Designing a minibinder against a DUF1440 protein

The target is a DUF1440 domain-containing protein from Jatrophihabitans, and the sequence used may cover just one domain. Its binding site is a mostly helical, largely nonpolar surface.

Target sequence: MTLVRSVAFGLLAGAAATVAKTKAEERLQPLSERVFPPEPAQKTGIGADSAGHPENMPPAEVADRAVHAVTGGDLTDEQRQQVSPPLHWAMGLGAGVAYSVVFRHLPLLSAGRGLVAGAALFAATHGSTLPAAGMQQPPKEMPLAWWGWEAGSHLVYGVVLDSTLSALDASVDRLRG

Starting binder, 75 residues: MSKKTIKIAILVIELIINIILILVVYFAFKLINKNDEGDPNYEEYKEERDKKLKDFQKKMKSKINKTIKQLKELL

Here is the predicted structure of the unmutated complex.
Amino acid sequence: MTLVRSVAFGLLAGAAATVAKTKAEERLQPLSERVFPPEPAQKTGIGADSAGHPENMPPAEVADRAVHAVTGGDLTDEQRQQVSPPLHWAMGLGAGVAYSVVFRHLPLLSAGRGLVAGAALFAATHGSTLPAAGMQQPPKEMPLAWWGWEAGSHLVYGVVLDSTLSALDASVDRLRG
Amino acid sequence: MSKKTIKIAILVIELIINIILILVVYFAFKLINKNDEGDPNYEEYKEERDKKLKDFQKKMKSKINKTIKQLKELL
């Protein structure tokens, strides 16, 4: 398998997984909050309320901090909302390429048809680096529902990512022989 | 996991992060400049920001080129 094919399929699978994650999150947040109603104060932290405060999600915070470091200024709430979806997409495509090129070839990280990869991505971002850098409220301060929708949507991402890559590889292998 | 595989993984992640950062900063500067178009000092603000953006882009392109060179040597 060539590097070019791995990158191209990583982009395609990352796109499919990003769409699936976004749709899953939109459904999982209200479901999770119905089962485990958050306290209003718990929904004010960075990353705690994707549906109600999209301007206060980690991609928006990352973008604002990057702008602040370069200019000394900050993004408005409207600008934070405008920059967050493209950054979310870029990260989803980038993670897809990284998985396709490197991590799917590691048995531990490819286990569970991408389930472990999705869990690892969540742990490496929302579970560790984002809160450590101050780009997200610490996970133990999050409402219990947050684990349902944020972690759950990343599991969907990982499964769709691996399944799409497998289907693309199988299709090419069938055509070649 | 081999030492070579770990090095490749780190370089791929670094490359992706640096590309994303360039895009984020560029897009954000475009939004900030658009919001300032009505300000009497707009041209001064834009000139200063464009200079900072060019300096940032030069630094990041240099980092990306080094990462690509290192990846080519491992592959």

The binder's first helix runs along the site, from target F103 past G94 and L87 to Q79 and L75, while its second helix reaches target V70. All structures and changes in binding described here are predictions, not measurements. Each mutant is built on and compared with the current lead, the best design so far. Edits always refer to binder residues.

1. Should we worry about what K52D does to binding? Yes, binding is predicted to worsen. K52, on the second helix, only grazes target V70 and T71, yet with aspartate there the binder cannot be placed with confidence. A short, acidic side chain may lack the reach or the charge this spot needs. The starting design stays.

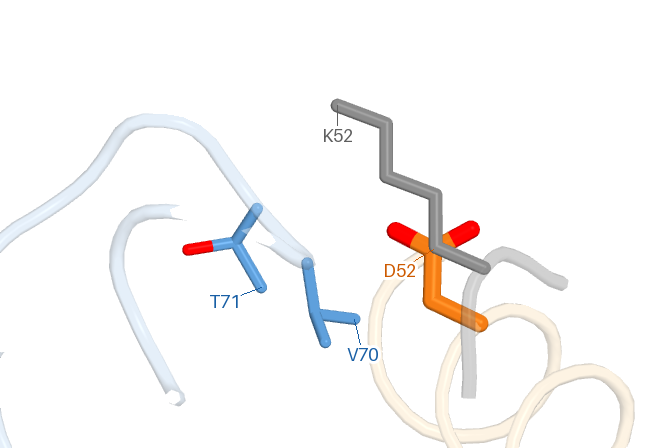
K52D beside target V70 and T71, with the old side chain in gray, the new one in orange and target residues in blue. Here and below, any dashes link polar atoms that lie close in one sampled model; only those that persist from model to model count as bonds in the text.

2. Is I13L+F56M an upgrade over the current lead? No, it is a predicted downgrade. I13 rests on target F103 and F56 on target V70, and the mutant has no reliable pose. Both replacements are nonpolar, so shape may matter, but neither edit can be singled out. Both are dropped.

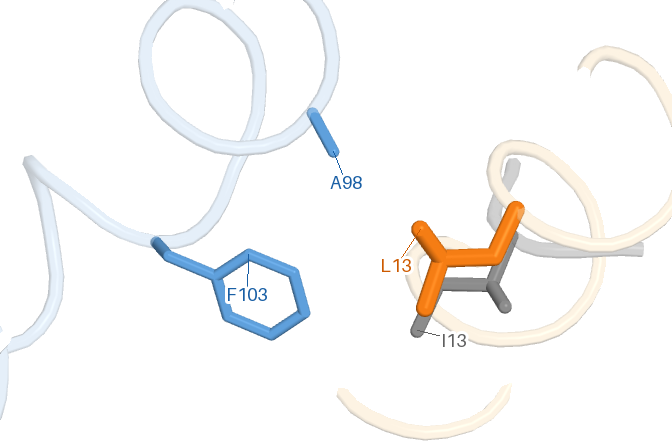
I13L with target A98 and F103.

3. Does F27Y+N35K move binding up, down or not at all? Up, by prediction. F27 lies against target V83, and tyrosine keeps that contact while adding target P86, whose ring makes a good partner for an aromatic face. N35 brushes target Q79, and lysine only brushes it and T76. Elsewhere, binder K52 gains a hydrogen bond to the backbone of target T71. The credit cannot be divided, and both edits are carried forward.

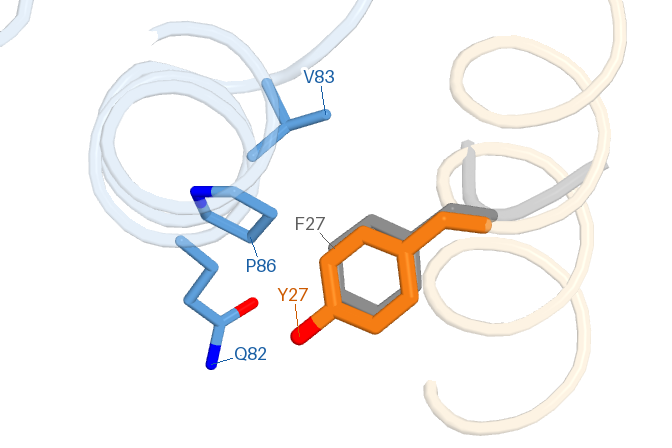
F27Y with target Q82, V83 and P86.

4. Is the effect of K52L+S62A on affinity positive, negative or null? The predicted effect is strongly negative. Leucine's side chain cannot make K52's hydrogen bond to target T71, whereas binder S62 has no steady target contact to lose. That makes K52L the likelier cause, though it is not tested alone. No trustworthy pose emerges, and the lead stands.

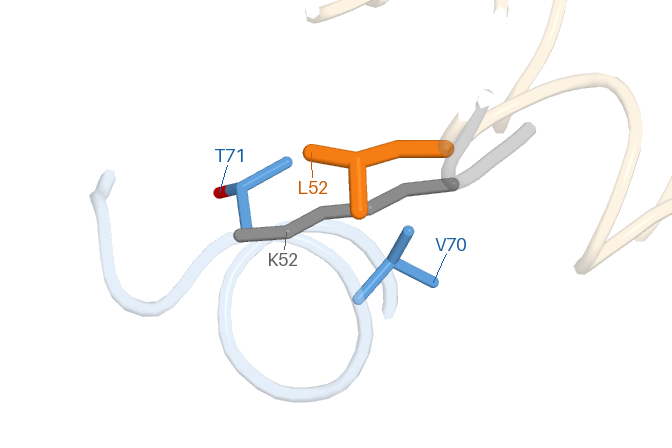
K52L with target V70 and T71.

5. Does K35I+F56Y reduce affinity for the target? Yes, it is predicted to reduce it sharply. K35 sits lightly against polar target T76 and Q79, and F56 against nonpolar target V70. Isoleucine beside the former and a hydroxyl beside the latter could each be a mismatch, but the mutant's placement is too uncertain to tell. Neither edit is kept.

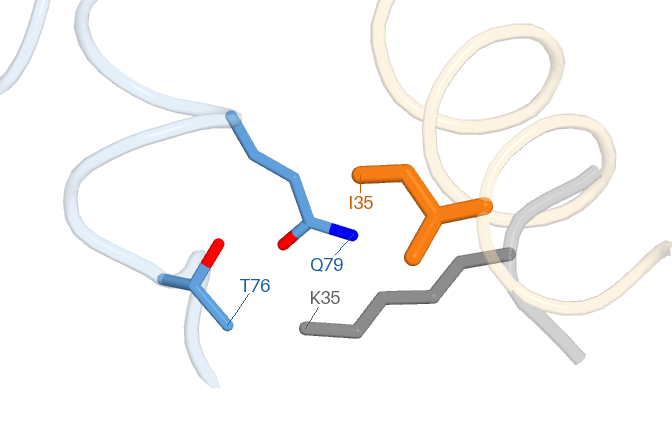
K35I with target T76 and Q79.

6. Should we worry about what L23F+V24I does to binding? No, the pair is expected to enhance it. L23 has no lasting target contact, while phenylalanine reaches target P86 and A90. At position 24, isoleucine keeps valine's contact with target L87 and trades target A63 for V83. The larger side chains probably cover this nonpolar patch more fully. The pair joins the lead.

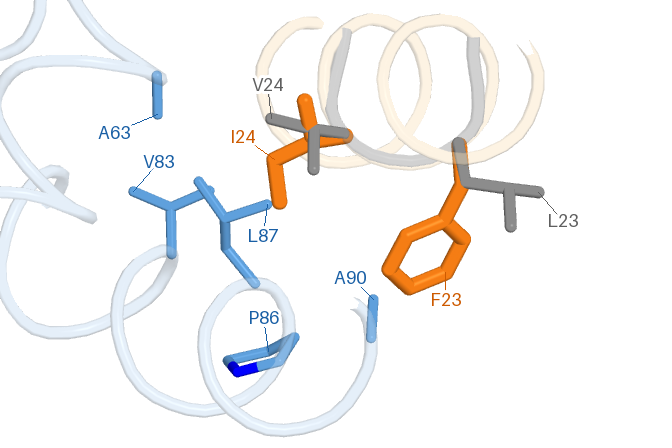
L23F and V24I with target A63, V83, P86, L87 and A90.

7. Is I13L+I32L an upgrade over the current lead? No, predicted binding is weaker. Position 13 still meets target F103, and position 32 adds target V67 and G73 to its contact with L75. Binder I24 gains target A63 and binder A28 gains target V67 and L75, but binder F29 loses target V70 and T71. That loss may outweigh the gains, although I13L, shared with mutant 2, could also contribute. The lead is unchanged.

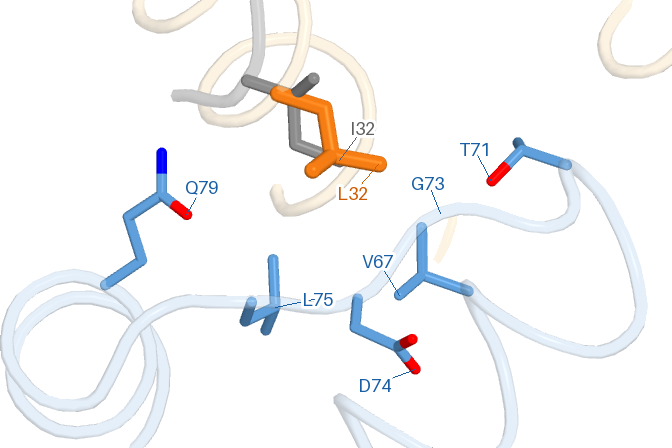
I32L with target V67, T71, G73 and L75.

8. Does A9I+K52L move binding up, down or not at all? Far down, by prediction. A9 sits against target F103, where isoleucine may be too bulky, and K52L again removes the group that bonds to target T71. With no dependable pose, the two effects cannot be separated. Both edits are discarded.

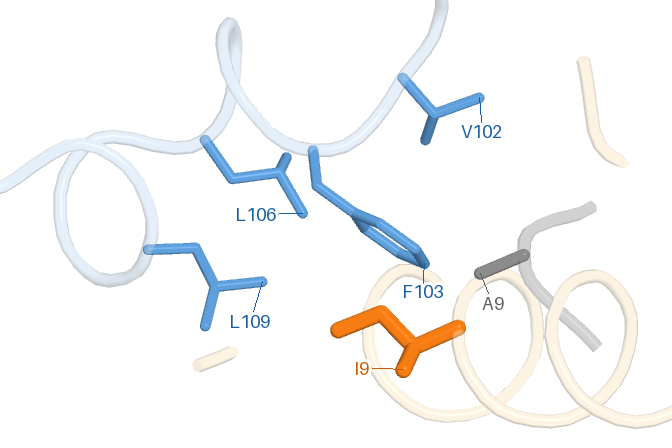
A9I with target V102, F103 and L106.

9. Is the effect of A9K+I24Q on affinity positive, negative or null? It is computed to be strongly negative. Position 9 shifts from target F103 to V102, and position 24 keeps target L87 but loses V83. Binder M1, I20 and V25 lose target L106, A90 and A66 respectively, although binder L31 gains target V83 and binder K52 gains target V70. Polar side chains probably fit this oily face poorly, and the lead stays.

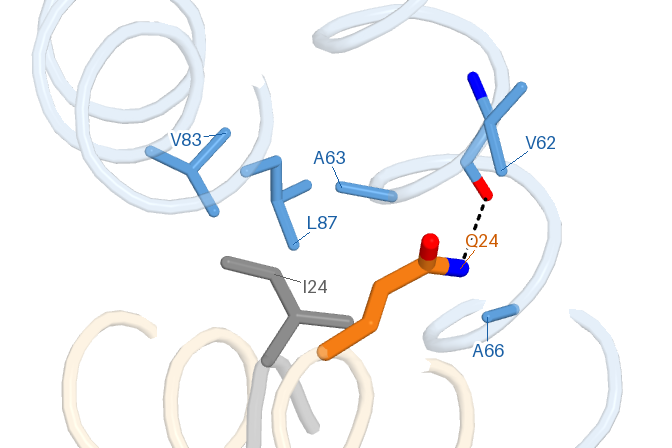
I24Q with target A63, V83 and L87.

10. Does Y27N+A28V reduce affinity for the target? Yes, a large drop is predicted. Asparagine removes the ring that covers target V83 and P86, and valine adds bulk where A28 just grazes target V67 and L75. Either could explain why the binder finds no clear placement. Neither is kept.

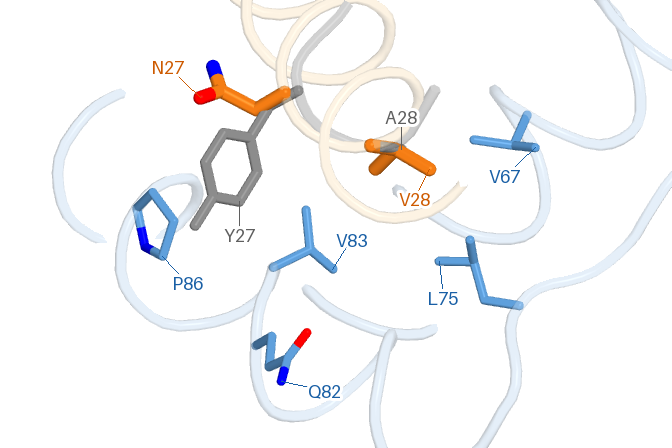
Y27N and A28V with target V67, L75, V83 and P86.

11. Should we worry about what F29Y+L31Y does to binding? Yes, binding is expected to be much worse. F29 packs against target V70 and T71. L31 lies against target Q79 and Q82, with a backbone hydrogen bond to Q79. The mutant has no reliable pose, perhaps because a hydroxyl at 29 or a ring at 31 does not fit. The lead holds.

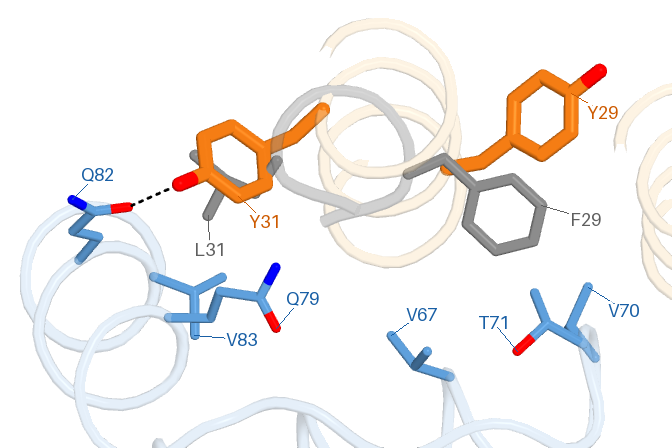
F29Y and L31Y with target V70, T71, Q79 and Q82.

12. Is V25R+F29Y an upgrade over the current lead? No, it is a large predicted downgrade. V25 touches the small target A66, an awkward neighbor for a long, charged arginine. F29Y recurs, again without a credible pose, which casts suspicion on it without isolating it. Both edits are dropped.

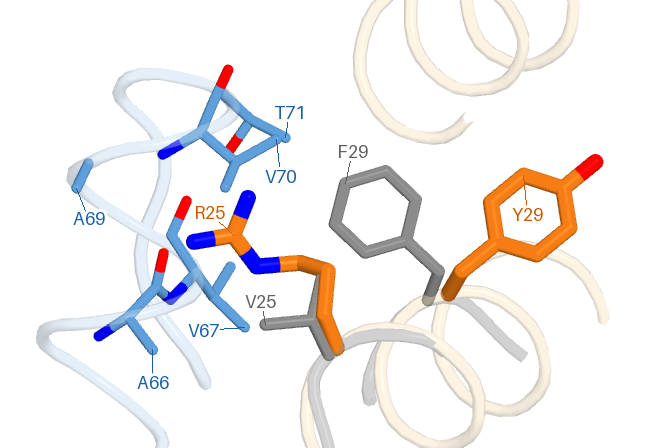
V25R and F29Y overlaid on the current lead's pose, with target A66, V70 and T71.

13. Does I24K+F29V move binding up, down or not at all? Well down, by prediction. Lysine brings a charge to where I24 meets target V83 and L87, and valine may be too short to replace F29 on target V70 and T71. The binder's position becomes uncertain, and the lead is retained.

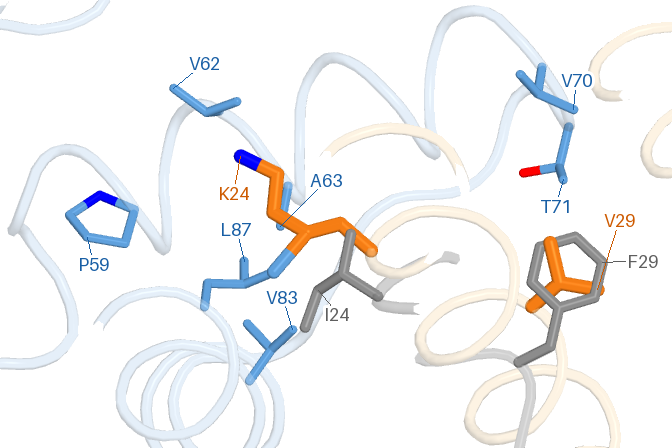
I24K and F29V with target V70, T71, V83 and L87.

14. Is the effect of V12E+F23I on affinity positive, negative or null? The modelled effect is strongly negative. V12 contacts target V102, which offers an acid no partner, and F23I removes the ring lying on target P86 and A90. Both are plausible causes, and no convincing pose is available to decide between them. Neither goes forward.

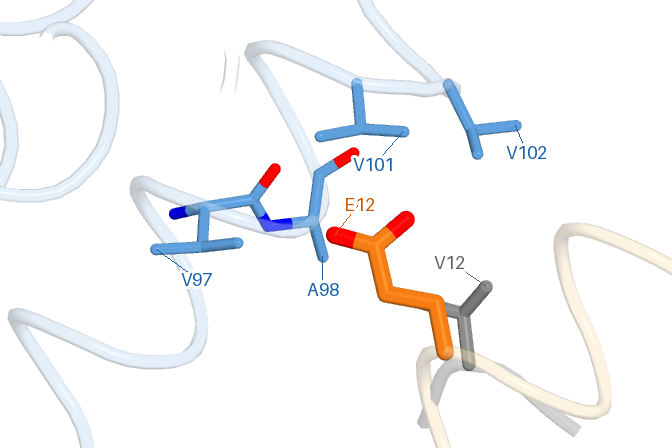
V12E with target V97, A98, V101 and V102.

15. Does V12F reduce affinity for the target? No, predicted affinity stays about the same. Valine touches target V102, while phenylalanine also spreads over target V97, A98 and V101. There seems to be room for a larger nonpolar group, but the added contact brings no clear benefit. The lead keeps valine.

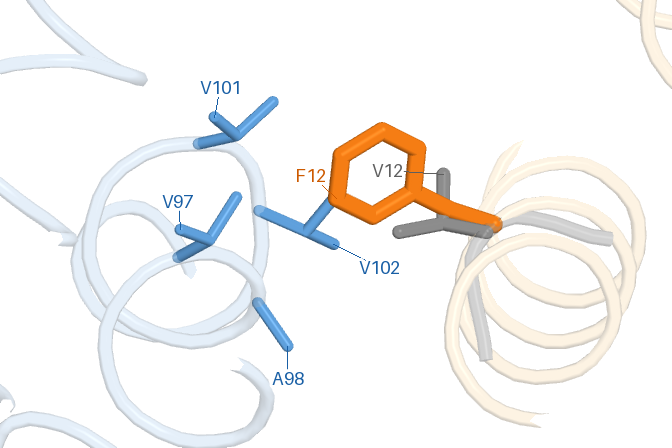
V12F with target V97, A98, V101 and V102.

16. Should we worry about what Y27I+F56I does to binding? Yes, binding is predicted to fall steeply. The edits remove the rings that meet target V83 and P86 on one side and target V70 on the other, and no secure pose remains. Isoleucine is nonpolar, but may lack the reach or flat face needed at either position. The lead stands.

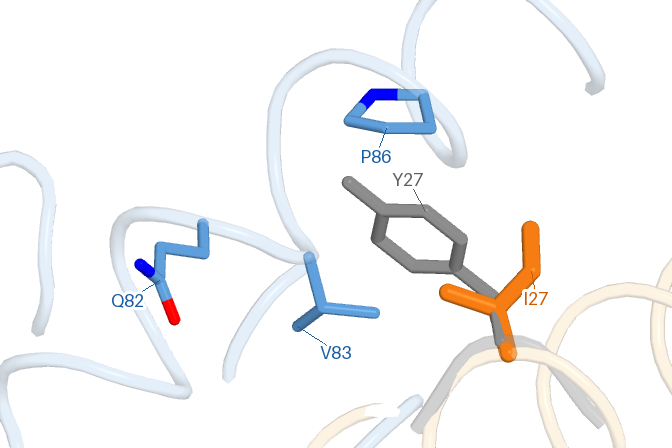
Y27I overlaid on the current lead's pose, with target Q82, V83 and P86.

17. Is A9V an upgrade over the current lead? No, it is a large predicted downgrade. Valine touches target F103 just as alanine does, and binder I24 even gains target A63, so the contacts do not explain the result. Tight space is a reasonable inference, since the mutants with isoleucine or lysine here also fare badly. Alanine stays.

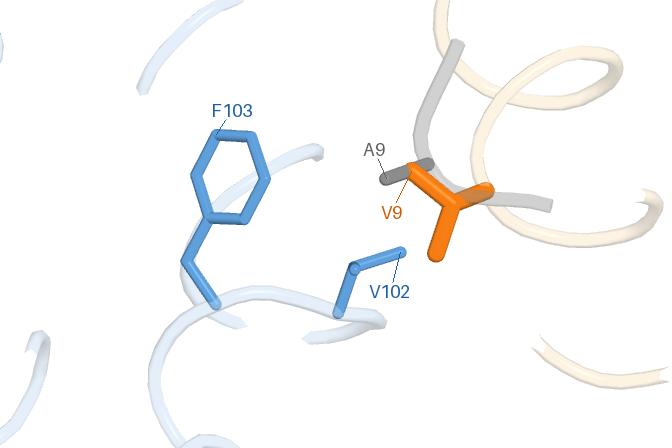
A9V with target V102 and F103.

18. Does K35D move binding up, down or not at all? Up, by prediction. In the current lead, K35 rests against target T76. Aspartate instead forms a hydrogen bond with target Q79, and binder L31 gains contact with target V83. A short carboxylate can accept a bond from glutamine's amide, which probably helps secure this end of the helix. The edit is kept.

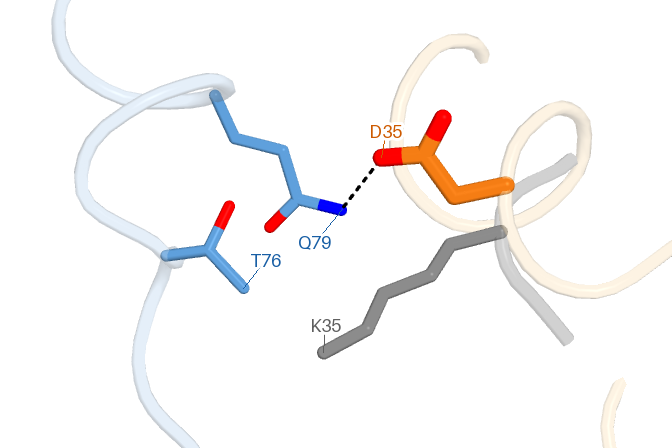
K35D with target T76 and Q79.

The best design overall is mutant 18, which differs from the start by L23F+V24I+F27Y+N35D. It is predicted to bind far better than the starting binder, and its modelled interface is confident.

Final sequence: MSKKTIKIAILVIELIINIILIFIVYYAFKLINKDDEGDPNYEEYKEERDKKLKDFQKKMKSKINKTIKQLKELL

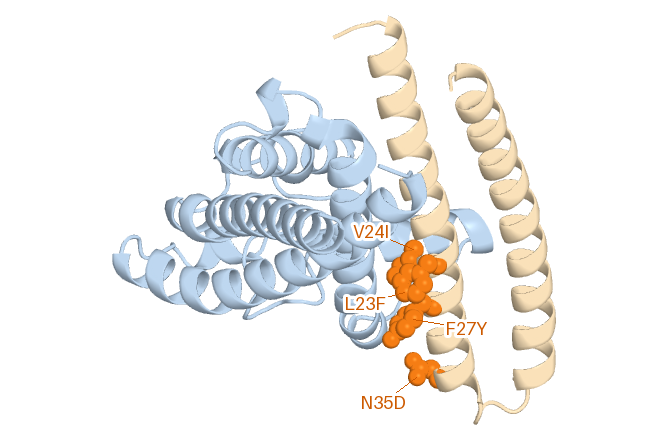
The final complex, with the target in pale blue, the binder in pale orange and side chains that differ from the start as orange spheres.

For this target, the predictions favor a long nonpolar helix face with polar bonds near one end. Binder I13 meets target F103, I16 lies over target G94, V97 and A98, and I20 covers target A90 and M91. In the middle, the favored set is aromatic F23 and Y27 around target P86, with I24 on target V83 and L87. Binder F29 and F56 cover target V70, while binder V25, L31 and I32 meet target A66, Q82 and L75 respectively. At the edge, the predictions favor aspartate at 35 for target Q79 and lysine at 52 for the backbone of target T71.

They argue against enlarging binder A9 or making K52 acidic, both tested alone, while position 12 accepts valine or phenylalanine. Less certainly, because the evidence comes from paired edits, they argue against polar or charged side chains at 12, 24 and 25, against removing the rings at 23, 27, 29 and 56, and against tyrosine at 29 or 56. Extra contacts alone do not ensure better predicted binding.